# Substitutions in a nanobody directed at a HigB toxin

The target was a type II toxin-antitoxin system HigB family toxin from Cyanophyceae.

Target sequence: MELRRKAQLRKDAGKHGDTKKVIESWIEVIDNSDWNDITKVRETYPSADYVNGKTVFNIKGNSYRLITIIDYSLKLVVYVTFLTHADYDKYQF

Starting nanobody, numbered sequentially along the chain: EVQLVESGGGLVQAGESLRLSCAASGSNGPLYFMGWYRQPPGKQREGVAAIYIYGVIAYAESVKGRFAISKANAKNTVYLQMNSLRPEDTAVYYCKVFMGEYFYWGQGTQVTVSS

Co-folded model of the target and the binder:
Amino acid sequence: MELRRKAQLRKDAGKHGDTKKVIESWIEVIDNSDWNDITKVRETYPSADYVNGKTVFNIKGNSYRLITIIDYSLKLVVYVTFLTHADYDKYQF
Amino acid sequence: EVQLVESGGGLVQAGESLRLSCAASGSNGPLYFMGWYRQPPGKQREGVAAIYIYGVIAYAESVKGRFAISKANAKNTVYLQMNSLRPEDTAVYYCKVFMGEYFYWGQGTQVTVSS
Repeated sequence: MELRRKAQLRKDAGKHGDTKKVIESWIEVIDNSDWNDITKVRETYPSADYVNGKTVFNIKGNSYRLITIIDYSLKLVVYVTFLTHADYDKYQF
Repeated sequence: EVQLVESGGGLVQAGESLRLSCAASGSNGPLYFMGWYRQPPGKQREGVAAIYIYGVIAYAESVKGRFAISKANAKNTVYLQMNSLRPEDTAVYYCKVFMGEYFYWGQGTQVTVSS
């Protein structure tokens, strides 16, 4: 998959002191992945969720949510926003 | 309710150009994505080009350098400029829009490229 907006993801997640390692690992997984559907995503990230056209990843257990749009036919992952658990509960999809 | 109006398909010779347009009317939330997909004869539908939120643009490898996607924000209209057309570009082309909580598809427009 091609991950877009990596610099913005690093900036947003970097506001939280405990995310650097996990975000770089996540970026590397995306860069080396070839997913055809959400079932394939869940083979790597079992807790990944598909909500109203967006794919949501759990980061550091339930501490953070990483919101993306995935286009499987273009092999694209677009980073949208990075949220705390509390902010995710208010997030309008 | 969001409705899509597509235009610009047709029959052309190899090497010629076409411009597709798709206008999205109405609104039910943020615009996440506008793009073009195609279904060649006897094949599955495939992505061609799209504009995502924050100005992210993507192209299928087979059309890079020949096709250009653009968007008129004030009109919620996406355009696909198709240059140097080849017989393998023959397909039904569909506009796809992700707005609010929903994906919307156009009815499709036929593009036929003869050699």

All structures and outcomes here were predicted by computer, not measured in an assay.

## 1. Phenylalanine 98 to tyrosine

In the nanobody's CDR3, Phe98 lay against target Asn52, Gly53, Lys54 and Ile69. The tyrosine variant was predicted to bind less tightly than the starting design, which remained the current lead. Tyr98 touched Asn52 and hydrogen-bonded to its backbone but left the other three residues, while binder Tyr32 lost contact with Ile69. In this setting, the new bond apparently did not repay the lost packing.

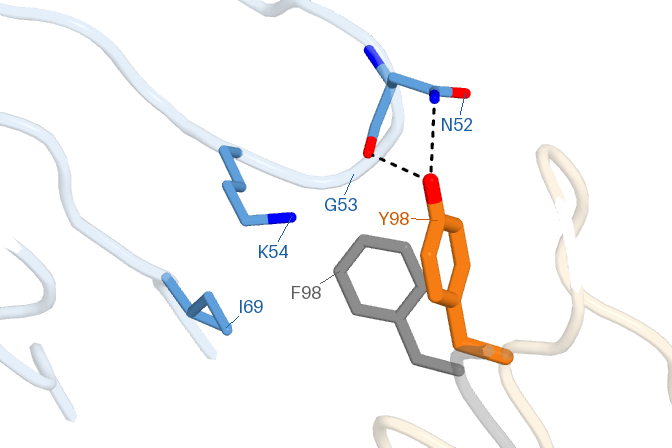
Phenylalanine 98 to tyrosine, with the old side chain gray, the new one orange, and target Asn52, Gly53, Lys54 and Ile69 blue. In every panel, a dashed line is a polar contact in that particular model; the discussion ignores those that don't recur across predictions.

## 2. Tyrosine 32 to serine, tyrosine 54 to phenylalanine, alanine 58 to asparagine

Tyr32 in CDR1 touched target Lys54 and Ile69. In CDR2, Tyr54 met target Arg5 and Val80, and Ala58 met target Leu76. When the three substitutions were introduced, predicted binding was greatly weakened. The candidate could not be placed reliably on the target, and no single substitution could be blamed.

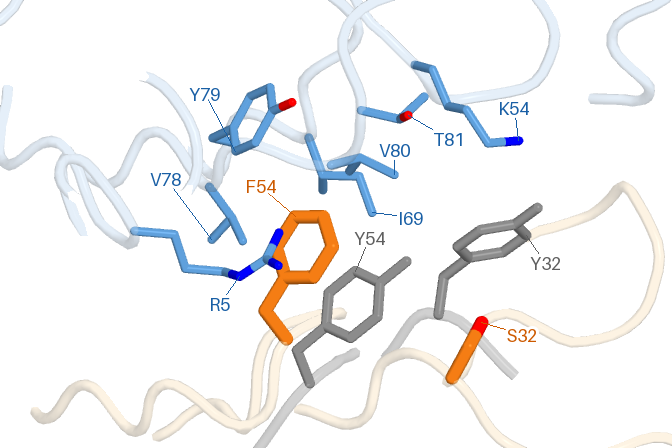
Tyrosine 54 to phenylalanine and tyrosine 32 to serine, overlaid on the earlier pose near target Arg5, Lys54, Ile69 and Val80.

## 3. Tyrosine 54 to phenylalanine

This candidate changed only binder Tyr54, which rested on target Arg5 and Val80. Modelled binding improved, making it the current lead. Phe54 kept both contacts, so a ring without a hydroxyl probably better suited the valine and the hydrocarbon stretch of the arginine.

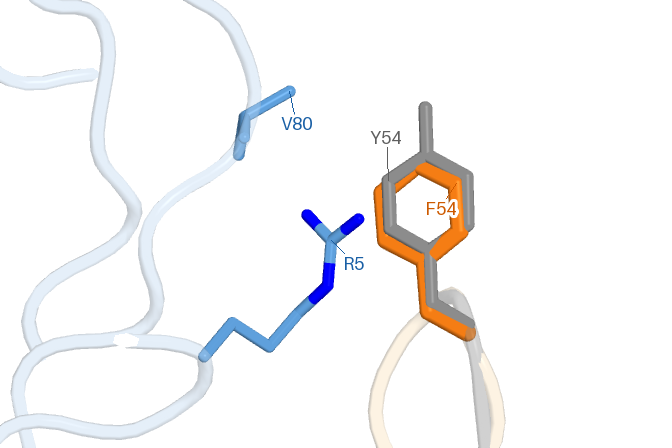
Tyrosine 54 to phenylalanine, beside target Arg5 and Val80.

## 4. Tyrosine 32 to phenylalanine, alanine 50 to serine, tyrosine 52 to tryptophan

Binder Tyr32 now hydrogen-bonded to target Lys54 in addition to its packing. In CDR2, Ala50 grazed target Leu74, while Tyr52 covered target Ile69, Asp71, Leu76 and Val78 and hydrogen-bonded to Asp71. Swapped into the current lead, the substitutions severely impaired predicted binding. No dependable pose emerged. Tryptophan may have been too bulky for the Tyr52 site, but it was not tested alone.

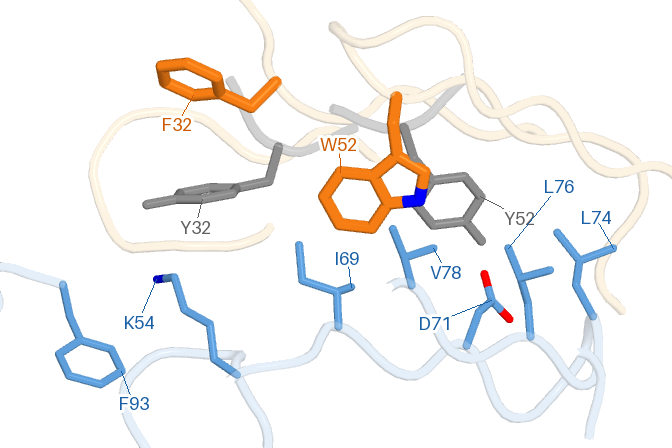
Tyrosine 52 to tryptophan and tyrosine 32 to phenylalanine, overlaid on the earlier pose near target Lys54, Ile69, Asp71, Leu76 and Val78.

## 5. Phenylalanine 54 to leucine

Binder Phe54 lay against target Arg5 and Val80. The predicted effect of leucine was a large decrease in binding, with the nanobody's placement left uncertain. Both tyrosine and phenylalanine had supported an interface, suggesting that this patch needed a broad, flat ring rather than hydrophobicity alone.

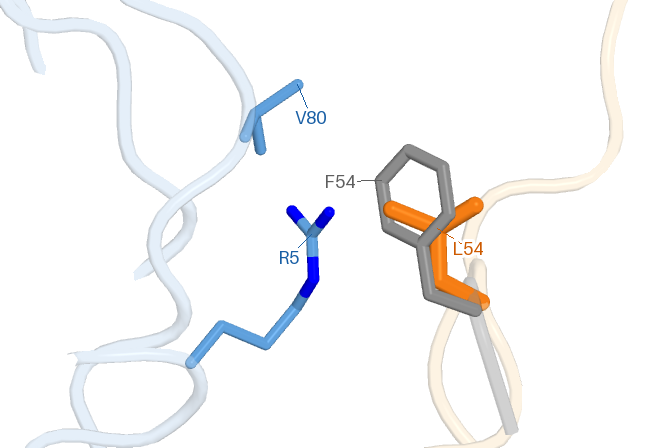
Phenylalanine 54 to leucine, with target Arg5 and Val80.

## 6. Tyrosine 32 to lysine, alanine 50 to glycine, tyrosine 52 to tryptophan

Binder Tyr32 engaged target Lys54 and Ile69, Ala50 brushed target Leu74, and Tyr52 covered the target strands around Asp71. The variant was expected to bind far less tightly than the current lead. It gave no trustworthy pose. Like candidate 4 it carried Trp52, which strengthened that suspicion without isolating the cause.

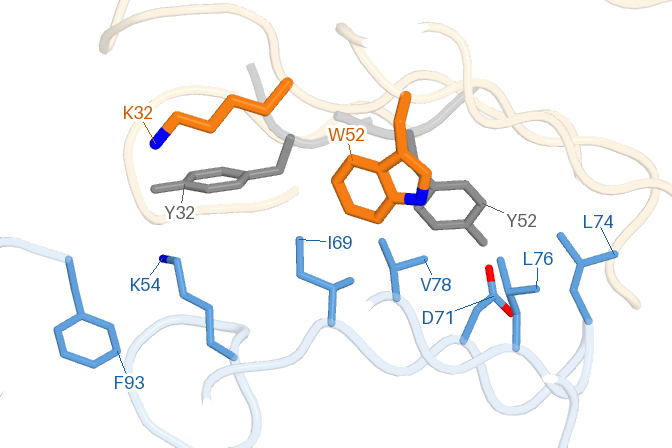
Tyrosine 52 to tryptophan and tyrosine 32 to lysine, overlaid on the earlier pose near target Lys54, Ile69, Asp71, Leu76 and Val78.

## 7. Tyrosine 32 to phenylalanine, phenylalanine 54 to leucine, valine 56 to aspartate

Binder Tyr32 met target Lys54 and Ile69, Phe54 met target Arg5 and Val80, and Val56 in CDR2 met target Arg4, Arg5 and Val78. When all three were replaced, computed binding fell sharply, and no convincing complex formed. Leu54 alone had already caused a large loss, so any added cost of putting a charge against Val78 remained unknown.

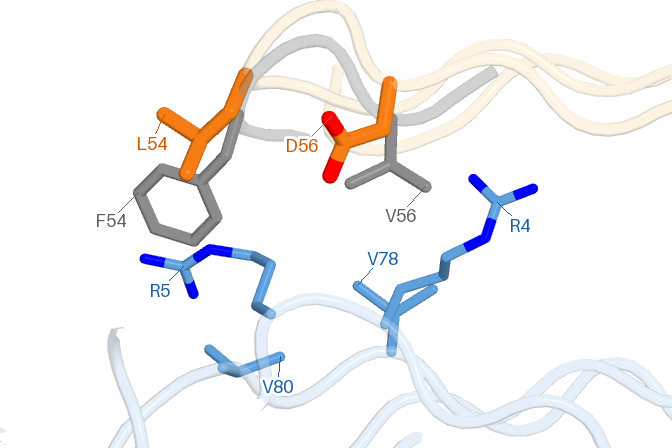
Valine 56 to aspartate and phenylalanine 54 to leucine, overlaid on the earlier pose near target Arg4, Arg5, Val78 and Val80.

## 8. Alanine 58 to lysine, phenylalanine 98 to tyrosine, glutamate 101 to isoleucine

Binder Ala58 touched target Leu76. In CDR3, Phe98 touched target Gly53, Lys54 and Ile69, and Glu101 touched target Asn52. Predicted binding after these substitutions was greatly improved, and all three were carried forward.

Lys58 formed a salt bridge with target Glu2 and lay along Leu74 and Leu76. Tyr98 hydrogen-bonded to target Lys54 and the Asn52 backbone while packing against Gly53 and Ile69, and Ile101 kept the Asn52 contact. Adding polar bonds while retaining packing plausibly helped, though the credit could not be divided. The contrast with candidate 1 suggested that the fit of Tyr98 depended on its surroundings.

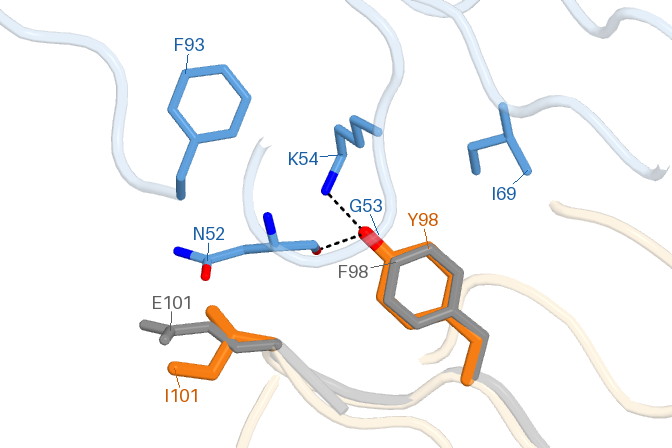
Phenylalanine 98 to tyrosine and glutamate 101 to isoleucine, with target Asn52, Gly53, Lys54 and Ile69.

## 9. Glycine 29 to arginine

Gly29 in CDR1 had no lasting contact with the target. Swapped into the current lead, arginine impaired modelled binding. It found no steady partner either, and binder Tyr32 lost its contacts with target Lys54 and Ile69. Glycine may have allowed a loop shape that arginine disfavored.

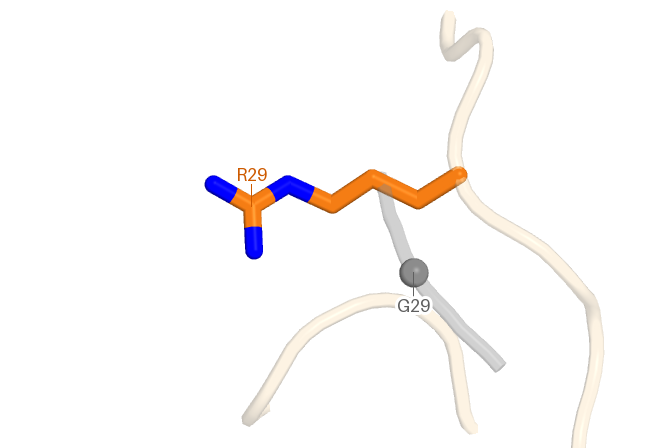
Glycine 29 to arginine, with no target residue near enough to draw.

## 10. Phenylalanine 33 to methionine

Phe33, also in CDR1, made no consistent target contact. The predicted effect of methionine was an increase in binding, and this candidate became the current lead. Met33 only grazed target Asp71, but binder Val56 gained contact with target Leu76. Binder Lys58 settled against target Glu2 and exchanged its packing against Leu74 for a hydrogen bond to that residue's backbone. The benefit therefore seemed indirect, perhaps a reseating of CDR2.

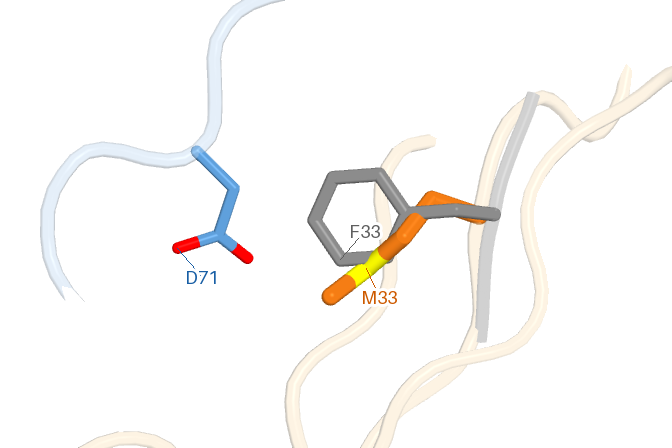
Phenylalanine 33 to methionine, near target Asp71.

## 11. Valine 56 to isoleucine

Binder Val56 touched target Arg4, Arg5, Leu76 and Val78. The isoleucine variant was predicted to bind about as well as the current lead and was not adopted. Ile56 kept every contact except Leu76, suggesting that either branched hydrophobic residue fitted.

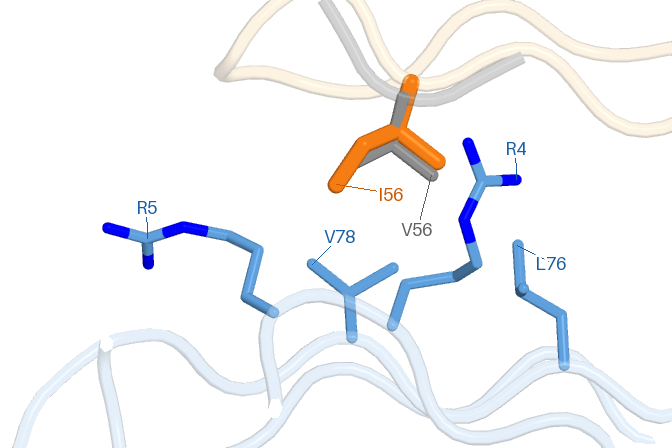
Valine 56 to isoleucine, with target Arg4, Arg5, Leu76 and Val78.

## 12. Tyrosine 52 to phenylalanine

Binder Tyr52 covered target Ile69, Asp71, Leu76 and Val78 and hydrogen-bonded to Asp71. When phenylalanine was introduced, computed binding was essentially unchanged, so tyrosine stayed. Phe52 lost the bond but kept all four packing partners, with small contact shifts at binder Val56 and Lys58. The ring apparently mattered more than its hydroxyl.

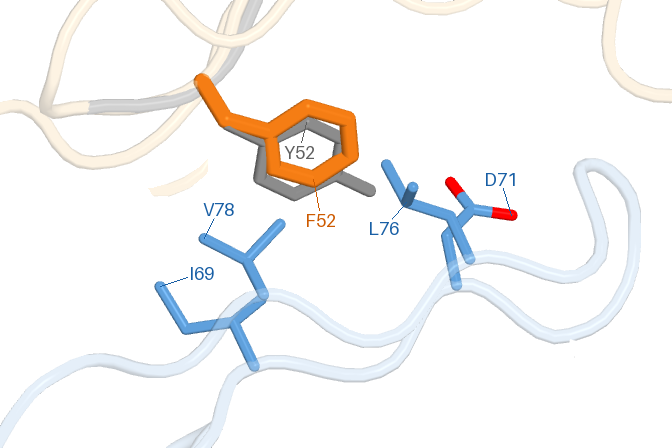
Tyrosine 52 to phenylalanine, with target Ile69, Asp71, Leu76 and Val78.

## 13. Tyrosine 32 to arginine

Binder Tyr32 leaned on target Ile69 and Lys54, hydrogen-bonding to the latter. Predicted binding after the substitution was about the same, and the current lead stood. Arg32 lost those contacts and brought a positive charge close to that of Lys54. The contacts did not explain this tolerance, which also cast doubt on lost Tyr32 contacts as the cause of candidate 9's decline.

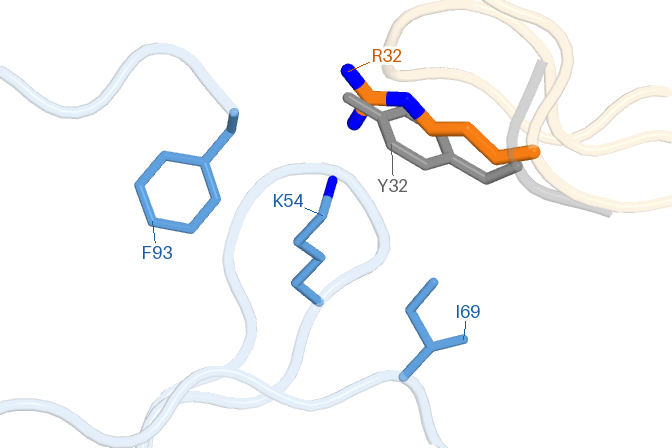
Tyrosine 32 to arginine, with target Lys54, Ile69 and Phe93.

## 14. Alanine 50 to tyrosine

Binder Ala50 only just reached target Leu74. Swapped into the current lead, tyrosine severely impaired predicted binding. No reliable pose remained to inspect, but the large ring probably lacked room beside the target loop bearing Ser73 and Leu74.

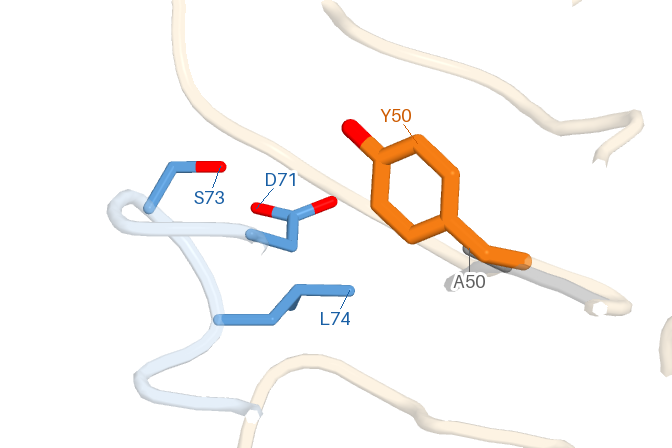
Alanine 50 to tyrosine, with target Asp71, Ser73 and Leu74.

## 15. Tyrosine 52 to glutamate, isoleucine 53 to leucine, phenylalanine 103 to leucine

Binder Tyr52 covered target Asp71 and its hydrophobic neighbors, Ile53 met target Ile69 and Val80, and Phe103 in CDR3 met target Gly53. The computed effect was a large decrease in binding, with no settled pose. Glutamate may have both sacrificed ring packing and repelled Asp71, although either leucine could have contributed.

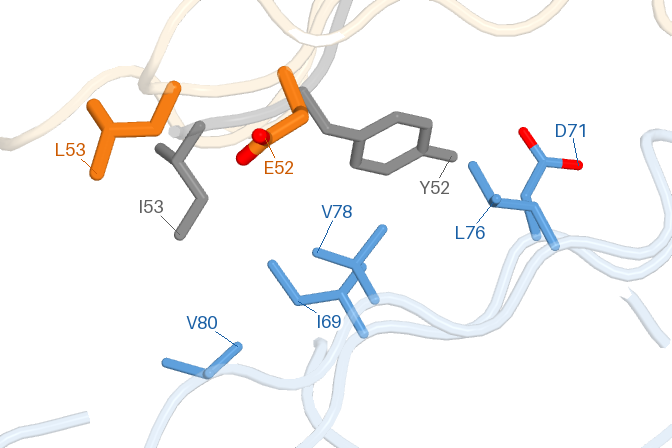
Tyrosine 52 to glutamate and isoleucine 53 to leucine, overlaid on the earlier pose near target Ile69, Asp71, Leu76, Val78 and Val80.

## 16. Glycine 100 to serine

Gly100 in CDR3 lightly brushed target Asn52. The serine variant was expected to bind about as well as the current lead and was not kept. Ser100 made no persistent target contact, so the position seemed peripheral.

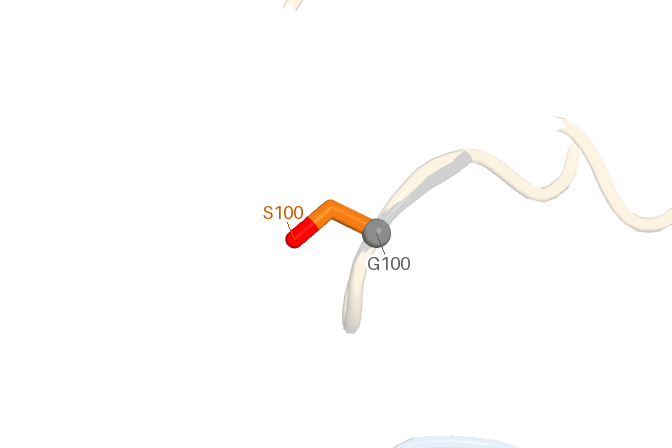
Glycine 100 to serine, with no target residue near enough to draw.

## The final design and what the predictions favored

Candidate 10 was the best overall, with far better predicted binding than the starting nanobody and a confidently modelled interface. It carried Met33, Phe54, Lys58, Tyr98 and Ile101.

Final sequence: EVQLVESGGGLVQAGESLRLSCAASGSNGPLYMMGWYRQPPGKQREGVAAIYIFGVIKYAESVKGRFAISKANAKNTVYLQMNSLRPEDTAVYYCKVYMGIYFYWGQGTQVTVSS

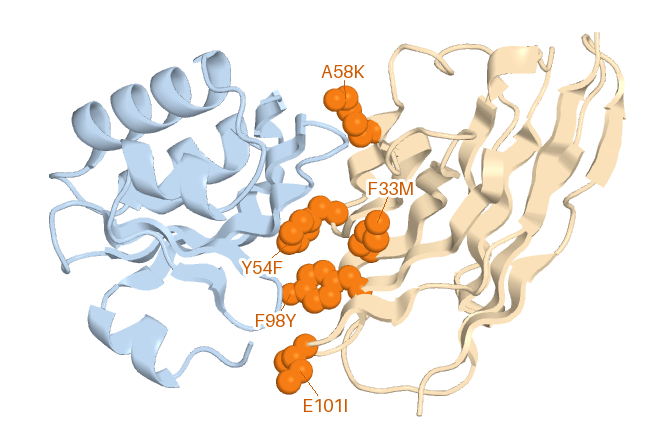
The final complex, with the target pale blue, the binder pale orange and side chains that differ from the start as orange spheres.

The predictions favored a hydrophobic CDR2 over the target's strand residues Ile69, Leu76, Val78 and Val80. On the binder, this meant tyrosine or phenylalanine at 52, the retained isoleucine at 53, phenylalanine at 54, and valine or isoleucine at 56. Around that core, three residues were favored as a set: Lys58 facing target Glu2, and Tyr98 and Ile101 facing the target stretch from Asn52 to Lys54. Methionine was preferred to phenylalanine at binder position 33. Binder Tyr37 and the backbones of Gly47 and Ile57, never varied, hydrogen-bonded to target Asp71, Ser73 and Arg4, respectively.

The predictions argued against losing the ring at binder position 54, placing a bulky ring at 50, replacing Gly29 with arginine, or introducing Tyr98 alone. Tryptophan and glutamate at 52 were also suspect, although each was tried only alongside other substitutions.